Substitutions in an antibody Fv designed against a LysR family regulator

The target, a LysR family transcriptional regulator from Gammaproteobacteria (possibly just one domain): MDLRRFITLKTVVEEGSFLRASQKLCCTQSTVTFHIQQLEQEFSVQLFEKIGRRMCLTREGKKLLPHIYELTRVMDTLREAAKKESDPDGELRVVSGETLSLIHIGRCRRLEYSVD

The starting Fv: VH: EVQLQESGPSLVKPSQTLSLTCSVTGDSITSNSWSWIRKFPGNKLEYMGYINILGLPFYHPSLKSRISITRDTSKNQHYLQLSSVTTEDTATYYCANTEGDYWGEGTLVTVSA VL: DIVLTQSPATLSVTPGDSVSLSCRASQSVFLFLHWYQQKSHESPRLLIKYEDLRESGIPSRFSGSGSGTDFTLSINSVETEDFGMYFCQQSYSAPFTFGGGTKLEIK

Backbone model:
Amino acid sequence: MDLRRFITLKTVVEEGSFLRASQKLCCTQSTVTFHIQQLEQEFSVQLFEKIGRRMCLTREGKKLLPHIYELTRVMDTLREAAKKESDPDGELRVVSGETLSLIHIGRCRRLEYSVD
Amino acid sequence: EVQLQESGPSLVKPSQTLSLTCSVTGDSITSNSWSWIRKFPGNKLEYMGYINILGLPFYHPSLKSRISITRDTSKNQHYLQLSSVTTEDTATYYCANTEGDYWGEGTLVTVSA
Amino acid sequence: DIVLTQSPATLSVTPGDSVSLSCRASQSVFLFLHWYQQKSHESPRLLIKYEDLRESGIPSRFSGSGSGTDFTLSINSVETEDFGMYFCQQSYSAPFTFGGGTKLEIK
Repeated sequence: MDLRRFITLKTVVEEGSFLRASQKLCCTQSTVTFHIQQLEQEFSVQLFEKIGRRMCLTREGKKLLPHIYELTRVMDTLREAAKKESDPDGELRVVSGETLSLIHIGRCRRLEYSVD
Repeated sequence: EVQLQESGPSLVKPSQTLSLTCSVTGDSITSNSWSWIRKFPGNKLEYMGYINILGLPFYHPSLKSRISITRDTSKNQHYLQLSSVTTEDTATYYCANTEGDYWGEGTLVTVSA
Repeated sequence: DIVLTQSPATLSVTPGDSVSLSCRASQSVFLFLHWYQQKSHESPRLLIKYEDLRESGIPSRFSGSGSGTDFTLSINSVETEDFGMYFCQQSYSAPFTFGGGTKLEIK
């Protein structure tokens, strides 16, 4: 599962438009649309509907939102755990590349995937 | 239908640990996130914290040194422990699902010498 | 912590009046604002979730609206069973928080 699609959904919700979300994510509107469509296919749900010129969350989209935001809170928990398990200065160690790639958690380094 | 019921002592002495149980019927405890909320005298509500479906707790920062929220999937129960209580912890304690559509009846806990 | 400020603290009305209760967040909580009713000796009852979604079984006289930091619960034609406490609650950022409440009382 590509966590970037969940970040895209969160960004669309917070920006209130696909255009503003694409600008904030430094990607094209086509990429934003593709990410949302992939989520809709994966969960067999319509997340947005067009009302006039605007894309608005559906009732189903609103019901999924708390779960998407809980994933974000879990990711923050992992970042805080990495901070407390890092060297004495407590500096957060970098997660580079994909969000599911490598997360260093102190001296253990056992977590290869951070969600699920 | 999902039903929640709090149980535990109604009177706790200062410096002791308050321990409450929430029993869940009508659904598996692993299918939801579960919260503890308390209402103080004067009708003020405090969201104490919750345990998510992965079993990870999230606590109010003012309680973080004293609070523990855990669950036992075999008993279909989740628990609140609040250590080092004072009279300021006197409140009605509720368990709920984090979405807020299922609530227990609440249990009054008085902290008194 | 996100502070939710509810106003007025008390609202005295006659049954049949229409009223609006305000909740202001210290930062945007986007759609993650919920409204509860609590009557004496009862558990809180969820009325509105995610700004404007009315819960099943809640009368249509209850409606919610908002703009990320400013939220309103509207009750059209207050009925005698509506008197009690009303709380807003945010679930955008942990720790989740409640507003201080508005008491709706009979005039």

The site was a helical surface comprising target Val13 to Glu15 and residues from Arg59 to Ala81. The light chain covered Glu14, Lys62, Leu65, Pro66 and Tyr69, while the heavy chain lay mainly against Glu70, Arg73 and Val74.

All structures and binding effects described here were computed, not observed in experiments. Antibody residues are labelled heavy or light, and unlabelled residues belong to the target. Numbering is sequential along each chain. Each round was built on and compared with the reference, meaning the best design so far.

Round 1 made light D52G and L53F in CDR-L2, where the aspartate formed a salt bridge with Lys62 and the leucine rested against it. The pair was computed to be unfavorable. The phenylalanine still met Lys62, but the glycine made no lasting contact, so the lost charge pair was the likely cost.

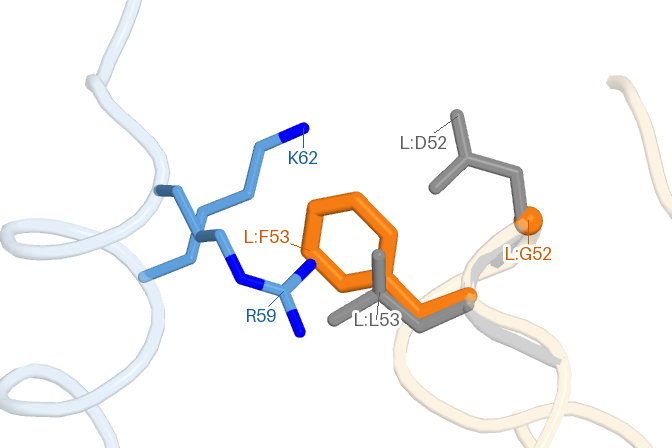
Light D52G and L53F near target Arg59 and Lys62, with the old binder laid onto the new pose (old side chains gray, new ones orange, target residues blue). The close-ups each come from a single predicted structure, whose polar contacts are dashed; the description keeps to bonds found in a majority of the models.

Round 2 combined light F32Y, at a CDR-L1 ring lying against Leu65 and Tyr69, with light R54K, at a position without steady target contact. This was predicted to diminish binding sharply. The complex could not be modelled reliably, but an added hydroxyl may be hard to accommodate in a snug hydrophobic spot.

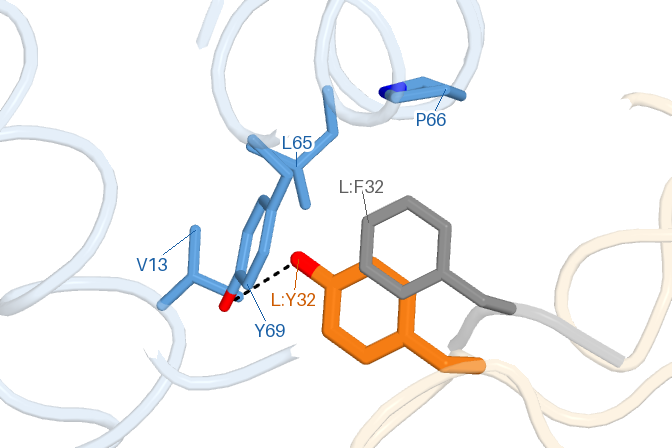
Light F32Y among target Val13, Leu65, Pro66 and Tyr69.

Round 3 paired light F32Y with light Y50F, in CDR-L2, where the tyrosine touched Pro66. The result was computed to be strongly unfavorable. One ring gained a hydroxyl and the other lost one, and no dependable structure emerged to suggest which mattered.

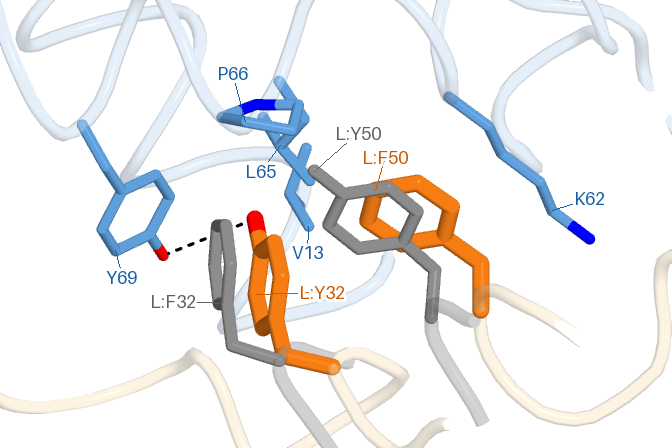
Light F32Y and Y50F beside target Leu65, Pro66 and Tyr69.

Round 4 tried light F30M and Y50P, replacing rings that contacted Glu14 and Pro66, respectively. Predicted binding was greatly diminished, and the binding geometry was uncertain. Besides removing aromatic surface, the pair introduced a proline that may have distorted CDR-L2.

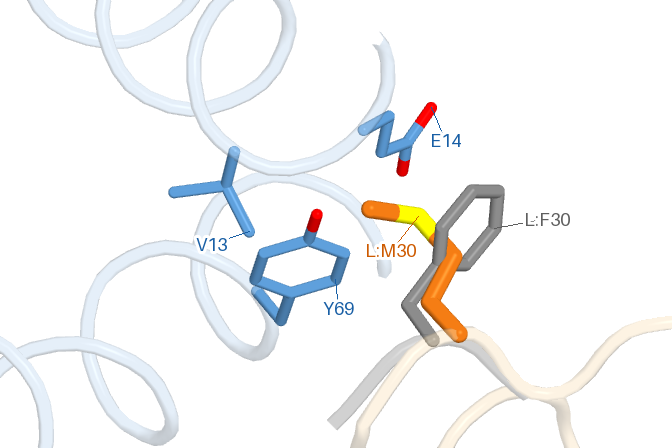
Light F30M, laid onto the reference pose, near target Val13, Glu14 and Tyr69.

In round 5, light F32Y came with light L53P, at the leucine against Lys62. These were computed to be highly unfavorable, with no trustworthy placement of the Fv. Crowding by the hydroxyl or backbone strain from proline could have been responsible.

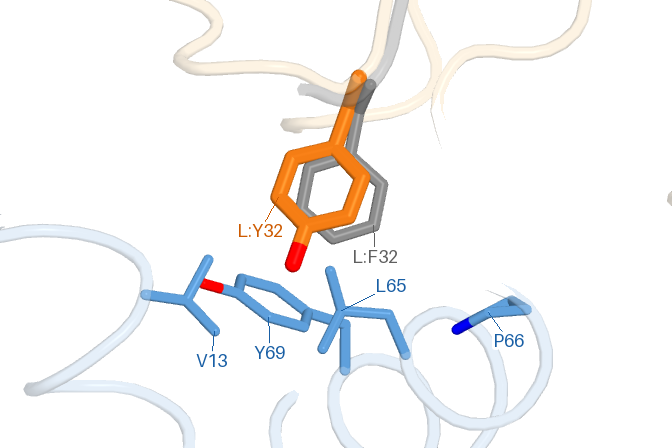
Light F32Y, laid onto the reference pose, near target Val13, Leu65 and Tyr69.

Round 6 moved to CDR-H2 with heavy N52D and L54F. The asparagine had hydrogen-bonded to Glu70, and the leucine had touched Val74. The substitutions were predicted to diminish binding severely. The new contacts were unclear, though an aspartate next to Glu70 would plausibly be repelled.

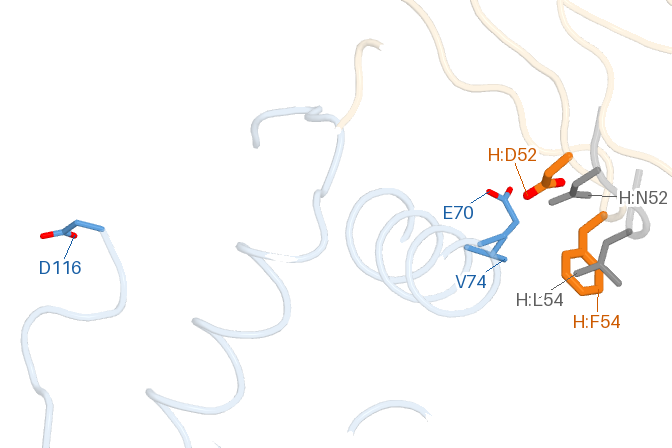
Heavy N52D and L54F with target Glu70, Val74 and Asp116.

Round 7 replaced two tyrosines through heavy Y50I and light Y92N. Heavy Tyr50 had hydrogen-bonded to Glu70 and Arg73. Light Tyr92 had leaned on Tyr69 and bonded to Glu14 and, through its backbone, Arg73. The computed effect was very unfavorable. No reliable pose remained, perhaps because both chains gave up packing and polar contacts at once.

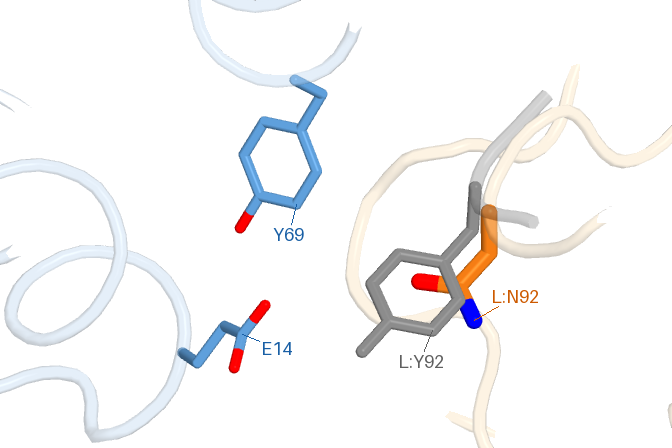
Light Y92N, laid onto the reference pose, beside target Glu14 and Tyr69.

Round 8 made light S91A and A94D, at CDR-L3 positions that only grazed Arg73. This pair was predicted to diminish binding. The resulting pose was uncertain, and such marginal contacts did not explain the loss.

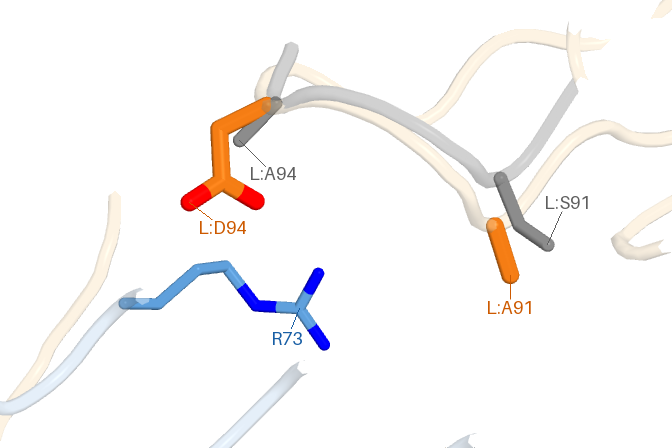
Light S91A and A94D near target Arg73.

Round 9 joined light F32Y to heavy E99Y, at the CDR-H3 glutamate resting on Pro66. The combination was computed to be strongly unfavorable and gave no convincing complex. Every design carrying light F32Y had now fared badly, which cast suspicion on it, although it was never tested alone.

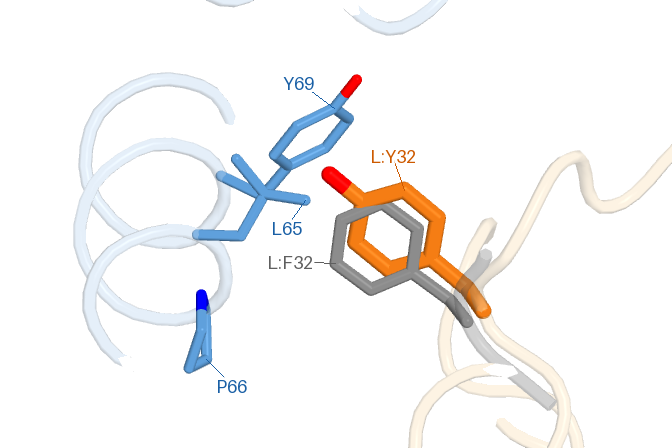
Light F32Y, laid onto the reference pose, against target Leu65, Pro66 and Tyr69.

Round 10 tried light L31N and F32W. The leucine had contacted Lys62 and Leu65, next to the phenylalanine on Leu65 and Tyr69. Binding was predicted to be much diminished. The structure was unresolved, but tryptophan may have been too bulky for this patch, and asparagine too polar.

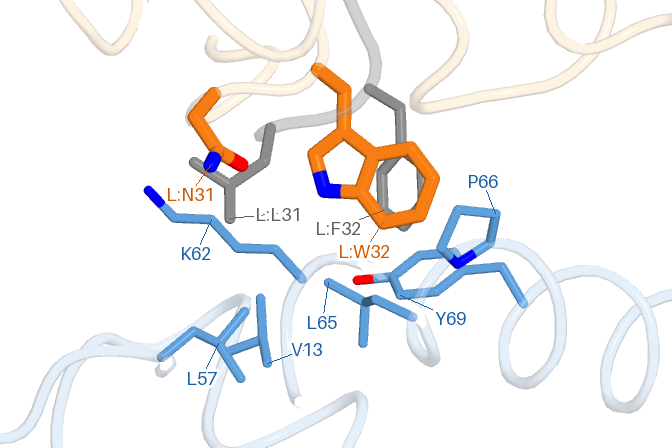
Light L31N and F32W around target Lys62, Leu65 and Tyr69.

Round 11 made heavy L54V and F58Y, whose original side chains met Val74 and Arg73, respectively. The change was computed to be roughly neutral, so the starting design remained the reference. The tyrosine stayed on Arg73 and added hydrogen bonds to its backbone and to Thr77, while the shorter valine lost Val74. Gain and loss may have cancelled.

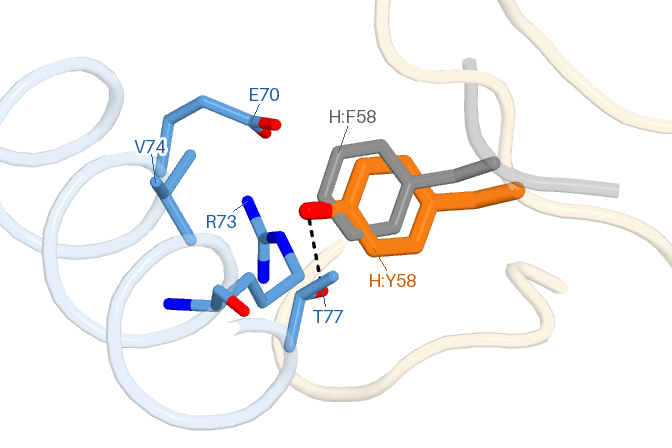
Heavy F58Y with target Glu70, Arg73, Val74 and Thr77.

Round 12 introduced heavy Y50E and E99Q, replacing the tyrosine bonded to Glu70 and Arg73 and the glutamate on Pro66. The pair was predicted to boost binding and became the reference. The Fv shifted, leaving heavy Glu50 just brushing Arg73 and heavy Gln99 just brushing His67. Heavy Asn52 left Glu70 to touch Val74 and hydrogen-bond to Thr77, and heavy Leu56 moved from Val74 to Thr77. Since the new side chains touched so little, the benefit may have come from this repositioning or from better placement of negative charge.

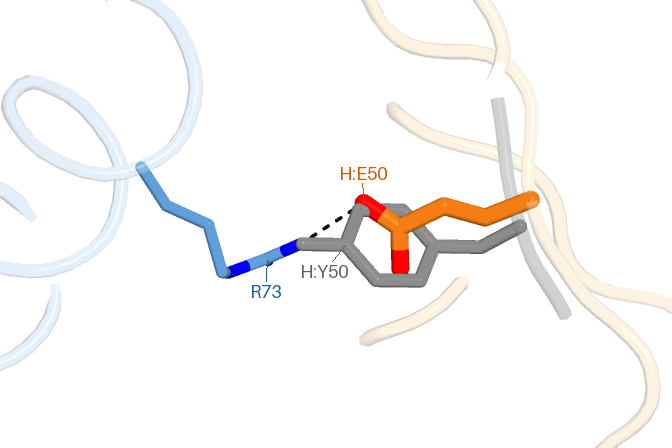
Heavy Y50E near target Arg73, with the old binder laid onto the new pose.

Round 13 added light F30K and F32V, the first at the ring on Glu14 and the second at the ring on Leu65 and Tyr69. This was computed to be favorable, and both were carried into the reference. Light Lys30 kept the Glu14 contact and formed a salt bridge with Glu15, while light Val32 retained only Tyr69. The pose shifted again: heavy Ser33 and heavy Gln99 hydrogen-bonded to Glu70, the glutamine also reaching the Pro66 backbone. Light Tyr92 largely let go of Glu14, and heavy Leu56 lost a contact with Leu78. Lysine probably suited the acidic patch, and the smaller valine may have let the Fv settle, but their contributions were not separated.

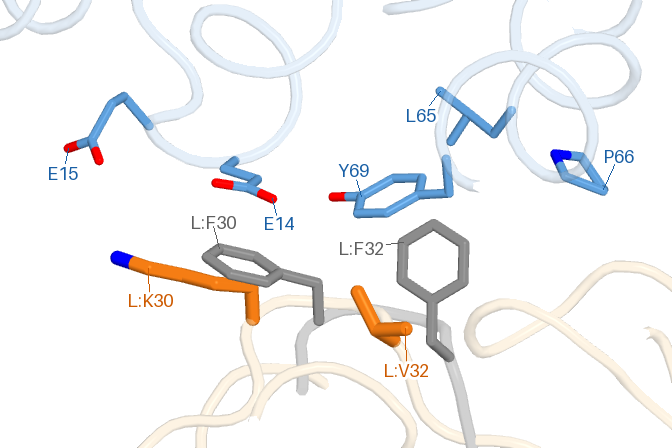
Light F30K and F32V with target Glu14, Glu15, Leu65 and Tyr69.

Round 14 tested heavy S33R and light Y92R, at the serine now bonded to Glu70 and the tyrosine skimming Glu14. The arginines were predicted to diminish binding greatly, and no pose could be trusted. Despite the nearby acids, arginine may have been too long for the serine's space.

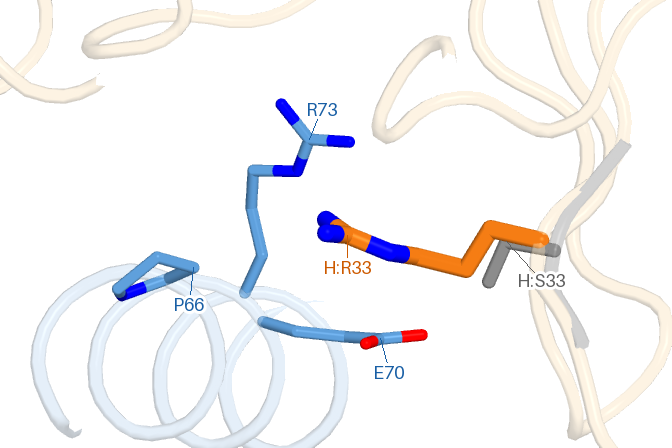
Heavy S33R, laid onto the reference pose, near target Pro66, Glu70 and Arg73.

Round 15 made light K49I, at a framework lysine against Pro66, and light L53W, at the leucine on Lys62 and Lys63. The outcome was computed to be highly unfavorable. Tryptophan kept the leucine's partners and light Tyr50 gained Leu65, but isoleucine lost Pro66. Heavy Gln99 also lost its bond to the Pro66 backbone, and Lys62 lost its salt bridge with light Glu51 and its bond to the light Tyr50 backbone. Disruption of this polar network was the likely cause.

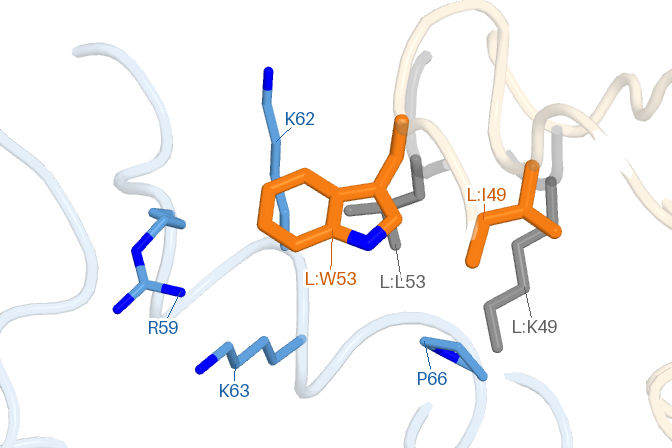
Light K49I and L53W beside target Arg59, Lys62, Lys63 and Pro66.

Round 16 combined heavy N52Y, at the asparagine bonded to Thr77, with light Y50F, at the ring on Pro66 and Tyr69. Together they were predicted to diminish binding steeply. Light Phe50 preserved the old contacts and added Leu65, whereas heavy Tyr52 traded the Thr77 bond for packing against Arg73 and Val74. The salt bridge from light Lys30 to Glu15 also disappeared. The extra packing apparently did not repay the polar losses.

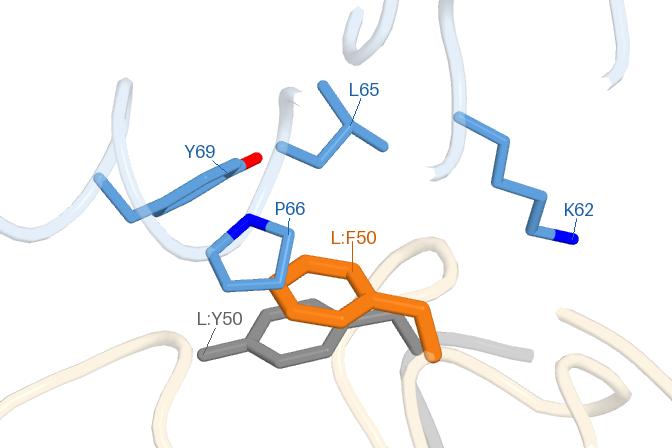
Light Y50F among target Lys62, Leu65, Pro66 and Tyr69.

The best design came from round 13 and carried heavy Y50E and E99Q with light F30K and F32V: VH: EVQLQESGPSLVKPSQTLSLTCSVTGDSITSNSWSWIRKFPGNKLEYMGEINILGLPFYHPSLKSRISITRDTSKNQHYLQLSSVTTEDTATYYCANTQGDYWGEGTLVTVSA VL: DIVLTQSPATLSVTPGDSVSLSCRASQSVKLVLHWYQQKSHESPRLLIKYEDLRESGIPSRFSGSGSGTDFTLSINSVETEDFGMYFCQQSYSAPFTFGGGTKLEIK

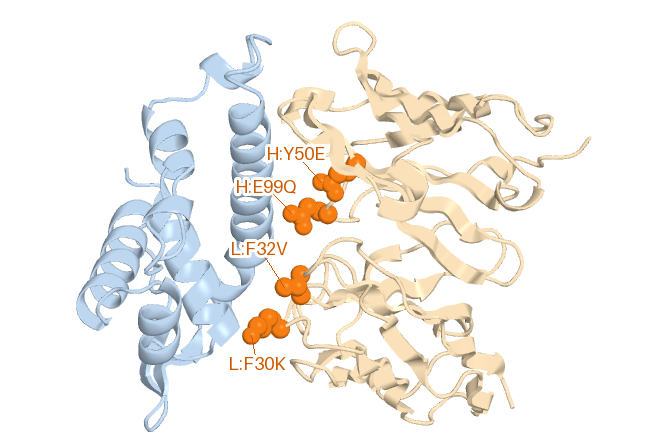
The final complex, with the target pale blue, the Fv pale orange and side chains that differ from the start as orange spheres.

This design was computed to be far more favorable than the start, with moderate confidence in its modelled interface.

For this target, the predictions favored matched charges: light Lys30 at Glu15, light Glu51 and light Asp52 at Lys62 (the aspartate also reaching Arg59), and heavy Glu50, which formed a salt bridge with Arg73 in the final model. They favored neutral hydrogen-bonding side chains at heavy 33 and 99 for Glu70, and at heavy 52 for Thr77. Packing came from leucines at heavy 54 and 56 over Val74, Thr77 and Leu78, leucines at light 31 and 53, light Lys49 and light Tyr50 around Pro66, light Phe96 on Arg73, and a compact hydrophobic residue at light 32 against Tyr69.

Because substitutions always came in pairs, the cautions are tentative. The predictions favored avoiding anything larger than phenylalanine at light 32, prolines in CDR-L2, bulky residues at heavy 33 and 52, and changes that strip Lys62 of its acidic partners.